User: What does the starting design look like, and how does it sit on its target?

The target is an ABM domain-containing protein from Eggerthellaceae: MIKVVANHVVLESRIDEFLEAGRQMIEASSNDVGNVHYTLNKNVQRGNEFAIIEMWESQEALAAHMESDHFKKYAPLMGSMLVEEPAIDVYEEV

The starting design is a 78-residue minibinder: DWKKRWRAFFELLDEFFEARRRGEYRRALRLLRRLARKYPKARSMLALLLEVQFPEKEYSSDVAAEVAELRRELERNR

Advisor: Every structure and outcome here is computed, and nothing is measured. The binder's first helix lays W2, W6, F10 and F17 along the target's helical surface from M66 to G79 and the loop beyond. Its third helix sets M45, L48, L49 and V52 against the target's Q59 to M66, while binder K41 and S44 meet the strand from A87 to V90. Binder R5, R21 and K41 form salt bridges with target E85, E67 and E84, respectively.

User: In what direction, if any, would L48->A move binding to the target?

Advisor: Downward, by prediction. The binder's L48, on the third helix, rests against target Q59 and L62, whereas alanine only grazes Q59 and V90. A lone methyl group probably leaves this spot underfilled, so leucine stays.

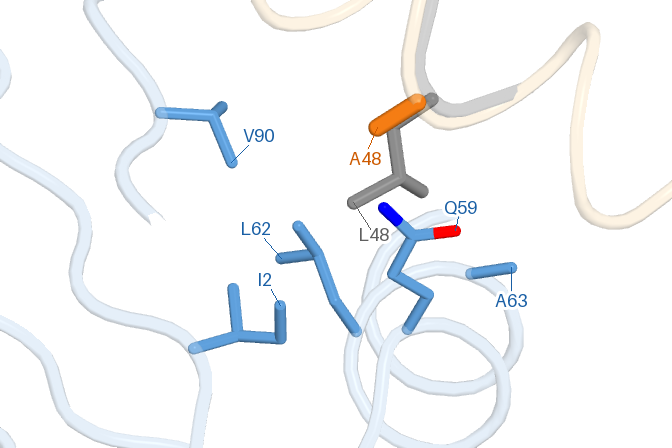
L48->A beside target Q59, L62 and V90, with the old side chain gray, the new one orange and target residues blue. Throughout, dashed lines are the polar contacts of just the one model drawn; a bond that most other predictions lack is treated as absent in the text.

User: Does L13->I improve binding?

Advisor: No, predicted binding gets worse. L13, on the binder's first helix, only brushes target M66 and F71, and isoleucine keeps no consistent contact. So little contact hardly explains the drop, though leucine's shape may help seat the helix. Leucine is kept.

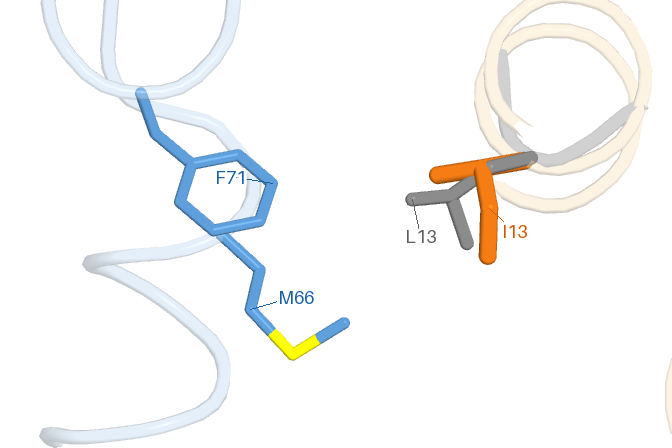
L13->I with target M66 and F71.

User: Is K3->P harmful or helpful?

Advisor: Helpful, the prediction says. At the start of the binder's first helix, K3 lies against target S80, which proline merely skims, and binder R5 loses its salt bridge to target E85. The contacts don't account for the gain, but proline often suits a helix's first turn and may steady it. P3 enters the working design.

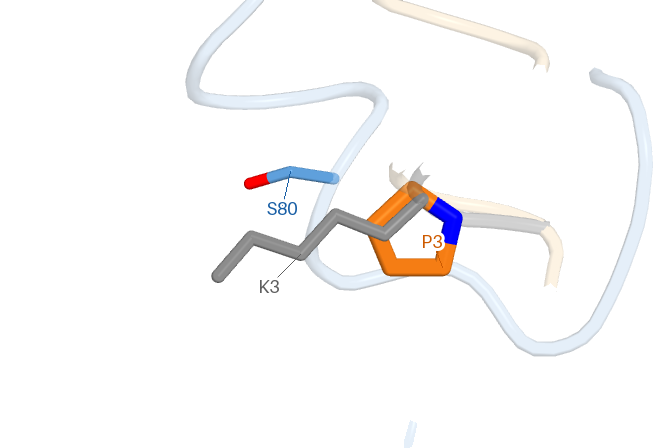
K3->P with target S80.

User: Which way, if any, would L49->D move binding?

Advisor: Downward, as modelled. L49, on the binder's third helix, presses on target M66, while aspartate makes only glancing contact with M66 and A63. Binder L48 picks up A63, but a short, charged side chain is probably a poor partner for this nonpolar patch. The edit is dropped.

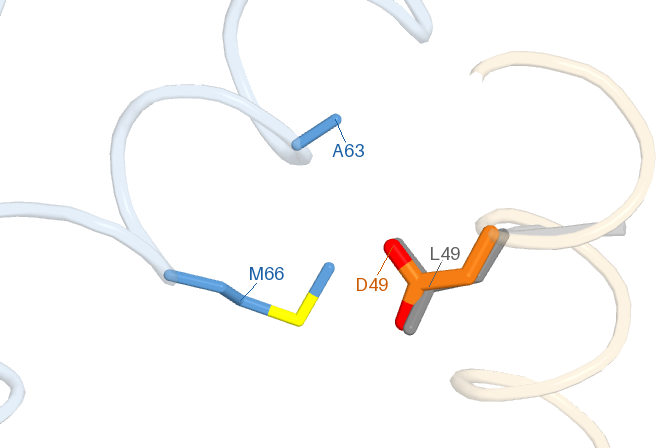
L49->D with target A63 and M66.

User: Does F10->V improve binding?

Advisor: No, it is expected to weaken it. The binder's F10 spans target F71, A75 and P76, and valine reaches only P76. Elsewhere on the first helix, W6 gains contact with target A75 and F17 with M66, while R21 nears the like-charged K72. Losing the ring's broad coverage is the likely cost, and F10 remains.

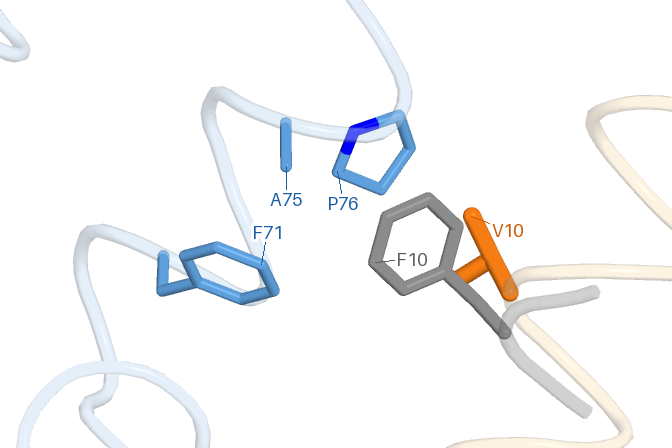
F10->V with target F71, A75 and P76.

User: Is P40->E harmful or helpful?

Advisor: Neither, going by the prediction. P40, in a binder loop, hardly meets target E85. Glutamate adds a backbone hydrogen bond to it, and binder F17 gains contact with target M66. Placing one acid near another may offset those additions. The working design is unchanged.

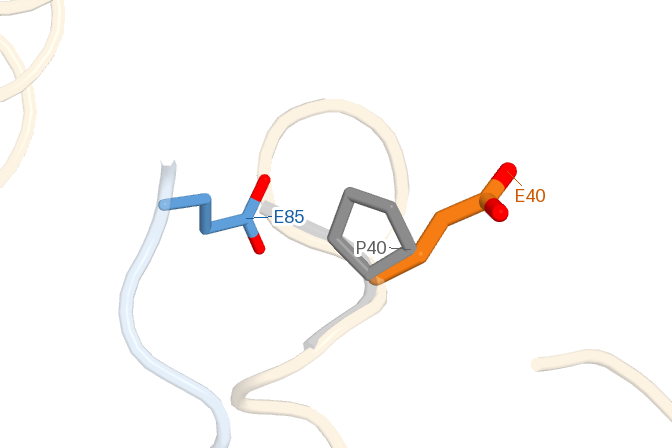
P40->E with target E85.

User: In what direction would Y39->M move binding, if at all?

Advisor: Downward, in the model. The binder's loop residue Y39 only grazes target E85, whereas methionine settles against E85 and P86. Binder R5 regains its salt bridge, and W6 adds contact with target A75 and a hydrogen bond to the P76 backbone, though binder K41 loses P86. These contacts don't explain the decline; tyrosine may support the binder's own fold, and it stays.

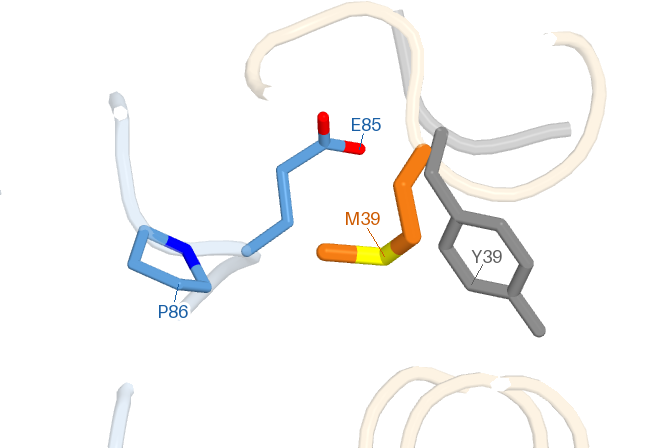
Y39->M with target E85 and P86.

User: Does V52->K improve binding?

Advisor: No, it makes predicted binding far worse. V52, on the binder's third helix, nestles among target Q59, E60 and A63. Lysine holds only Q59 and forms no salt bridge with E60, although binder R5 recovers its bridge to E85. The site seems to suit a compact nonpolar group better than a long charged one, so valine is retained.

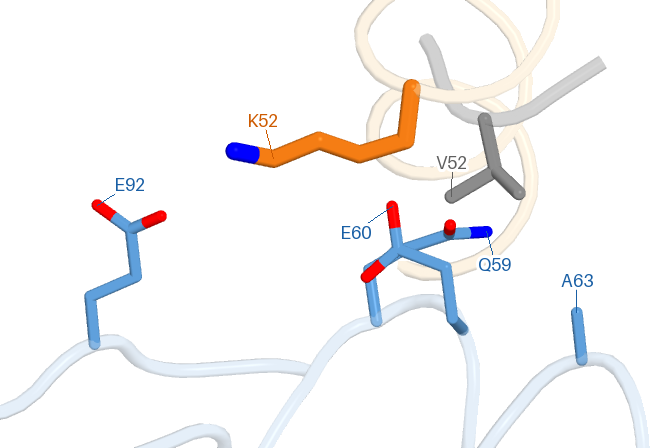
V52->K with target Q59, E60, A63 and E92.

User: Is L13->N harmful or helpful?

Advisor: Very harmful, by prediction. The binder's leucine lightly touches target M66 and F71, and asparagine brushes only M66. The R5 salt bridge returns and binder W6 hydrogen-bonds to the target's P76 backbone, so lost contact explains little. Both asparagine and isoleucine favor helices less than leucine does, and asparagine also puts a polar group in greasy surroundings, which may explain its larger penalty. L13 stays.

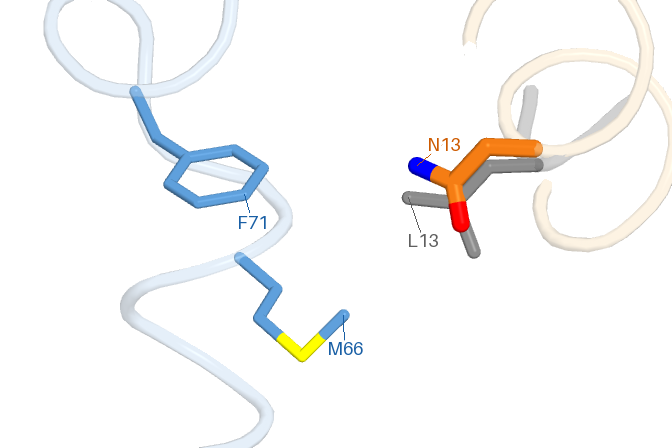
L13->N with target M66 and F71.

User: Where, if anywhere, would R21->K move binding?

Advisor: Nowhere; predicted binding stays about level. On the binder's first helix, either residue forms the salt bridge with target E67, which suggests that the positive charge matters more than the group carrying it. The working design keeps arginine.

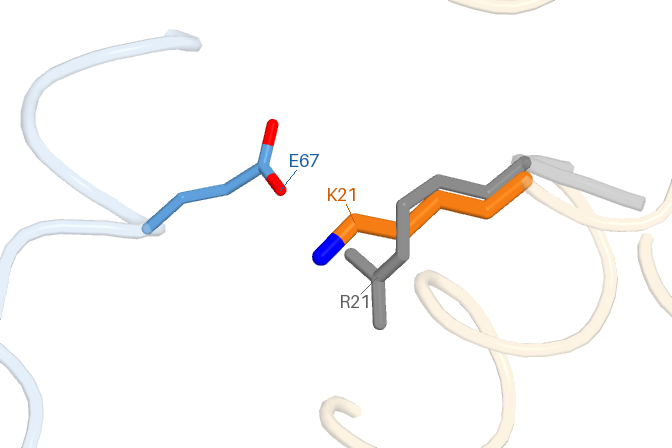
R21->K with target E67.

User: Does L48->Y improve binding?

Advisor: No, the modelled binding is far worse. Where the binder's leucine meets target Q59 and L62, tyrosine leaves L62 and lies against I2, Q59 and V90. The R5 salt bridge reappears, but binder S44 loses its packing against target V90, and V52 loses A63. The ring is probably too bulky and disturbs how the third helix sits. It is not carried forward.

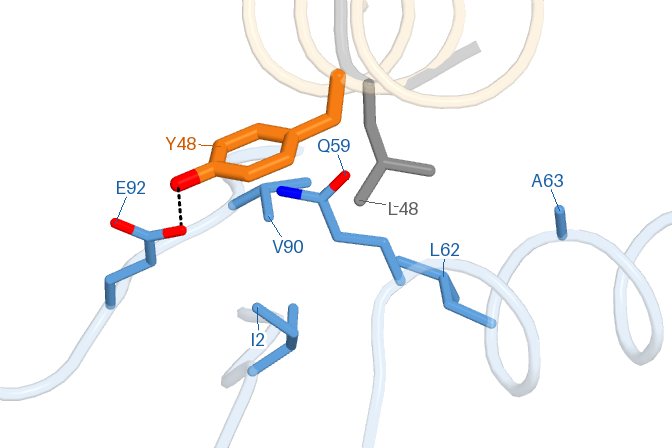
L48->Y with target I2, Q59, L62, A63 and V90.

User: Is L48->V harmful or helpful?

Advisor: Helpful, according to the prediction. Valine keeps leucine's contacts with target Q59 and L62 and adds V90, while binder F17 gains M66. With alanine apparently too small and tyrosine too large, a compact branched side chain seems to fit best between the target's helix and strand. V48 joins P3 in the working design.

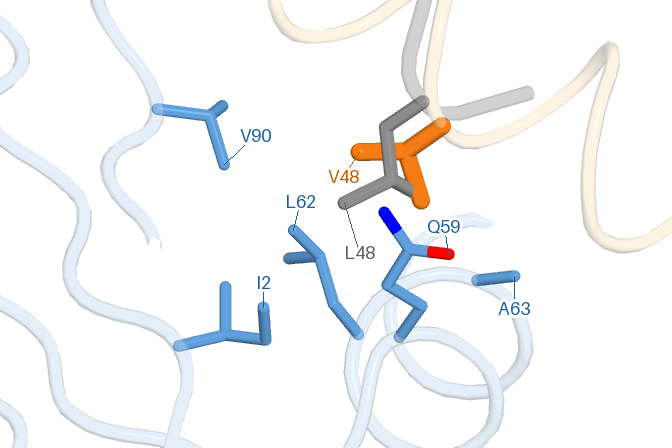
L48->V with target Q59, L62 and V90.

User: In what direction, if any, would F10->H move binding?

Advisor: No direction; it is predicted to stay put. Histidine covers target F71, A75 and P76 just as phenylalanine does, and binder W6 gains a hydrogen bond to the P76 backbone. Set beside the valine mutant, this suggests that a flat ring is what counts and that some polarity is tolerated. F10 is kept.

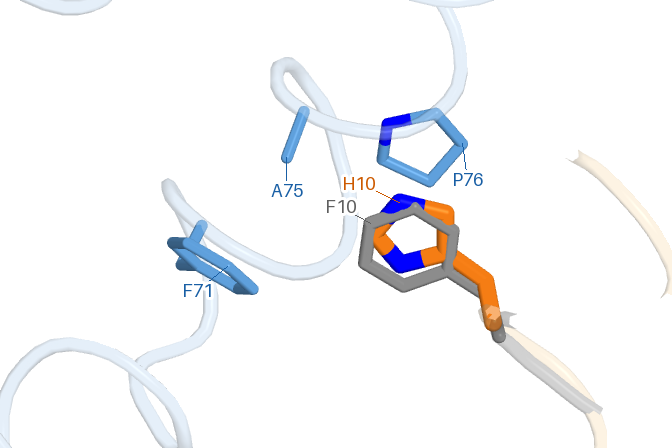
F10->H with target F71, A75 and P76.

User: Does K38->R improve binding?

Advisor: No, it's roughly neutral in the model. K38, on the binder's second helix, has no lasting contact with the target. Arginine just reaches target E85, and binder Y39 leans more firmly on that residue. Swapping like charges at the rim probably changes too little to matter, and lysine remains.

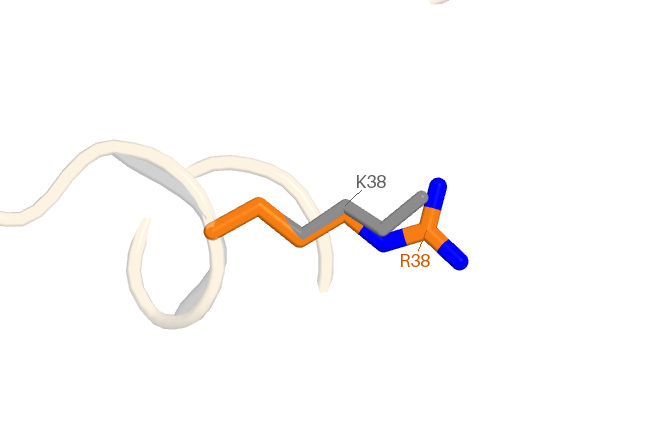
K38->R, with no target residue near enough to be drawn.

User: Is R5->N harmful or helpful?

Advisor: Harmful, as computed. In the working design, the binder's R5 only skims target E85, and asparagine does the same. The change shows at binder W2, which gains target S80 but loses E84, E85 and its hydrogen bond to the G79 backbone. Arginine may hold that tryptophan in place, or support the helix better than asparagine. R5 stays.

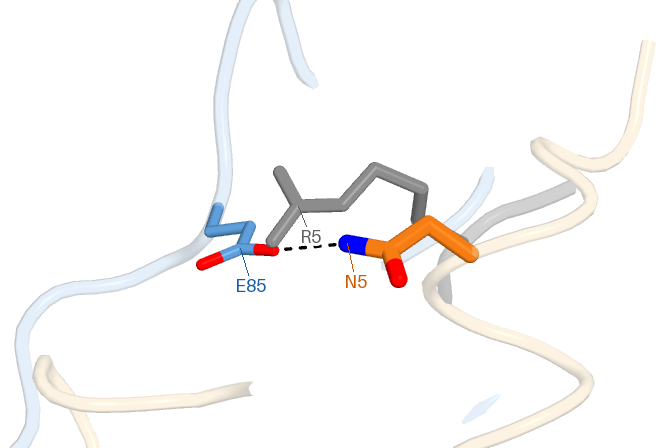
R5->N with target E85.

User: Which way, if any, would K57->G move binding?

Advisor: Neither way; expected binding is about the same. Position 57 lies in a binder loop, and neither lysine nor glycine makes regular contact with the target, which probably explains the indifference. The working design keeps lysine.

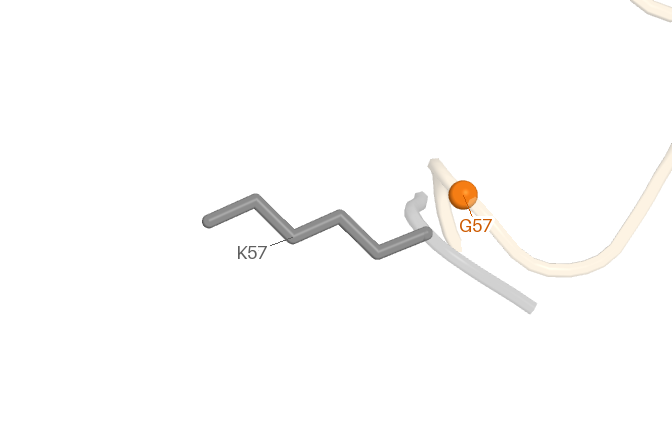
K57->G, with no target residue near enough to be drawn.

User: Which design comes out best overall?

Advisor: The one carrying K3->P and L48->V. It is predicted to bind far better than the starting design, and its interface is modelled with confidence.

Its sequence is: DWPKRWRAFFELLDEFFEARRRGEYRRALRLLRRLARKYPKARSMLAVLLEVQFPEKEYSSDVAAEVAELRRELERNR

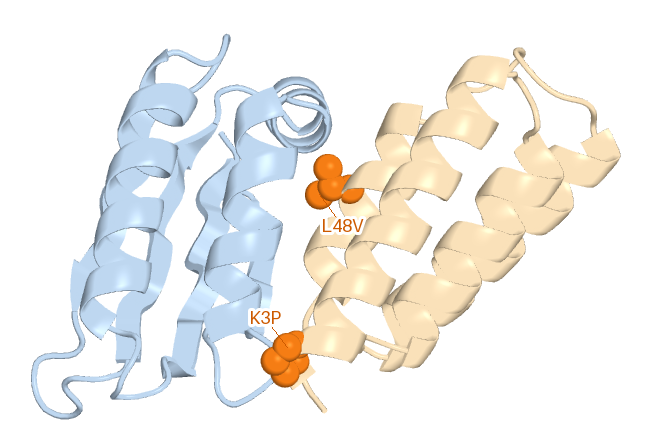
The whole final complex, with the target pale blue, the binder pale orange and the side chains that differ from the start as orange spheres.

User: What does this target want from a binder?

Advisor: The predictions favor a largely nonpolar face built from two helices. On the first, binder W2 and W6 cover the target's stretch from A75 to P86 and hydrogen-bond to its backbone, while F17 lies on M66 and E67. Position 10 wants a ring, phenylalanine or histidine, across target F71, A75 and P76. On the third helix, the favored side chains are aliphatic: valine at 48 against target Q59, L62 and V90, leucine at 49 against A63 and M66, and valine at 52 against Q59, E60 and A63.

Around that face, arginine or lysine at binder position 21 pairs with target E67. Binder K41 pairs with E84 and bonds backbone to backbone with I88, and S44 and M45 rest on the same strand, though these three are never varied. The predictions also favor P3, R5, L13 and Y39 over the alternatives tried, despite their light contact with the target.

They argue against aspartate at 49, lysine at 52, a tiny or bulky residue at 48, and losing the ring at 10. Extra contacts at the rim are no guarantee either: the binder's R5 salt bridge to target E85 returns in several mutants that are all predicted to bind worse.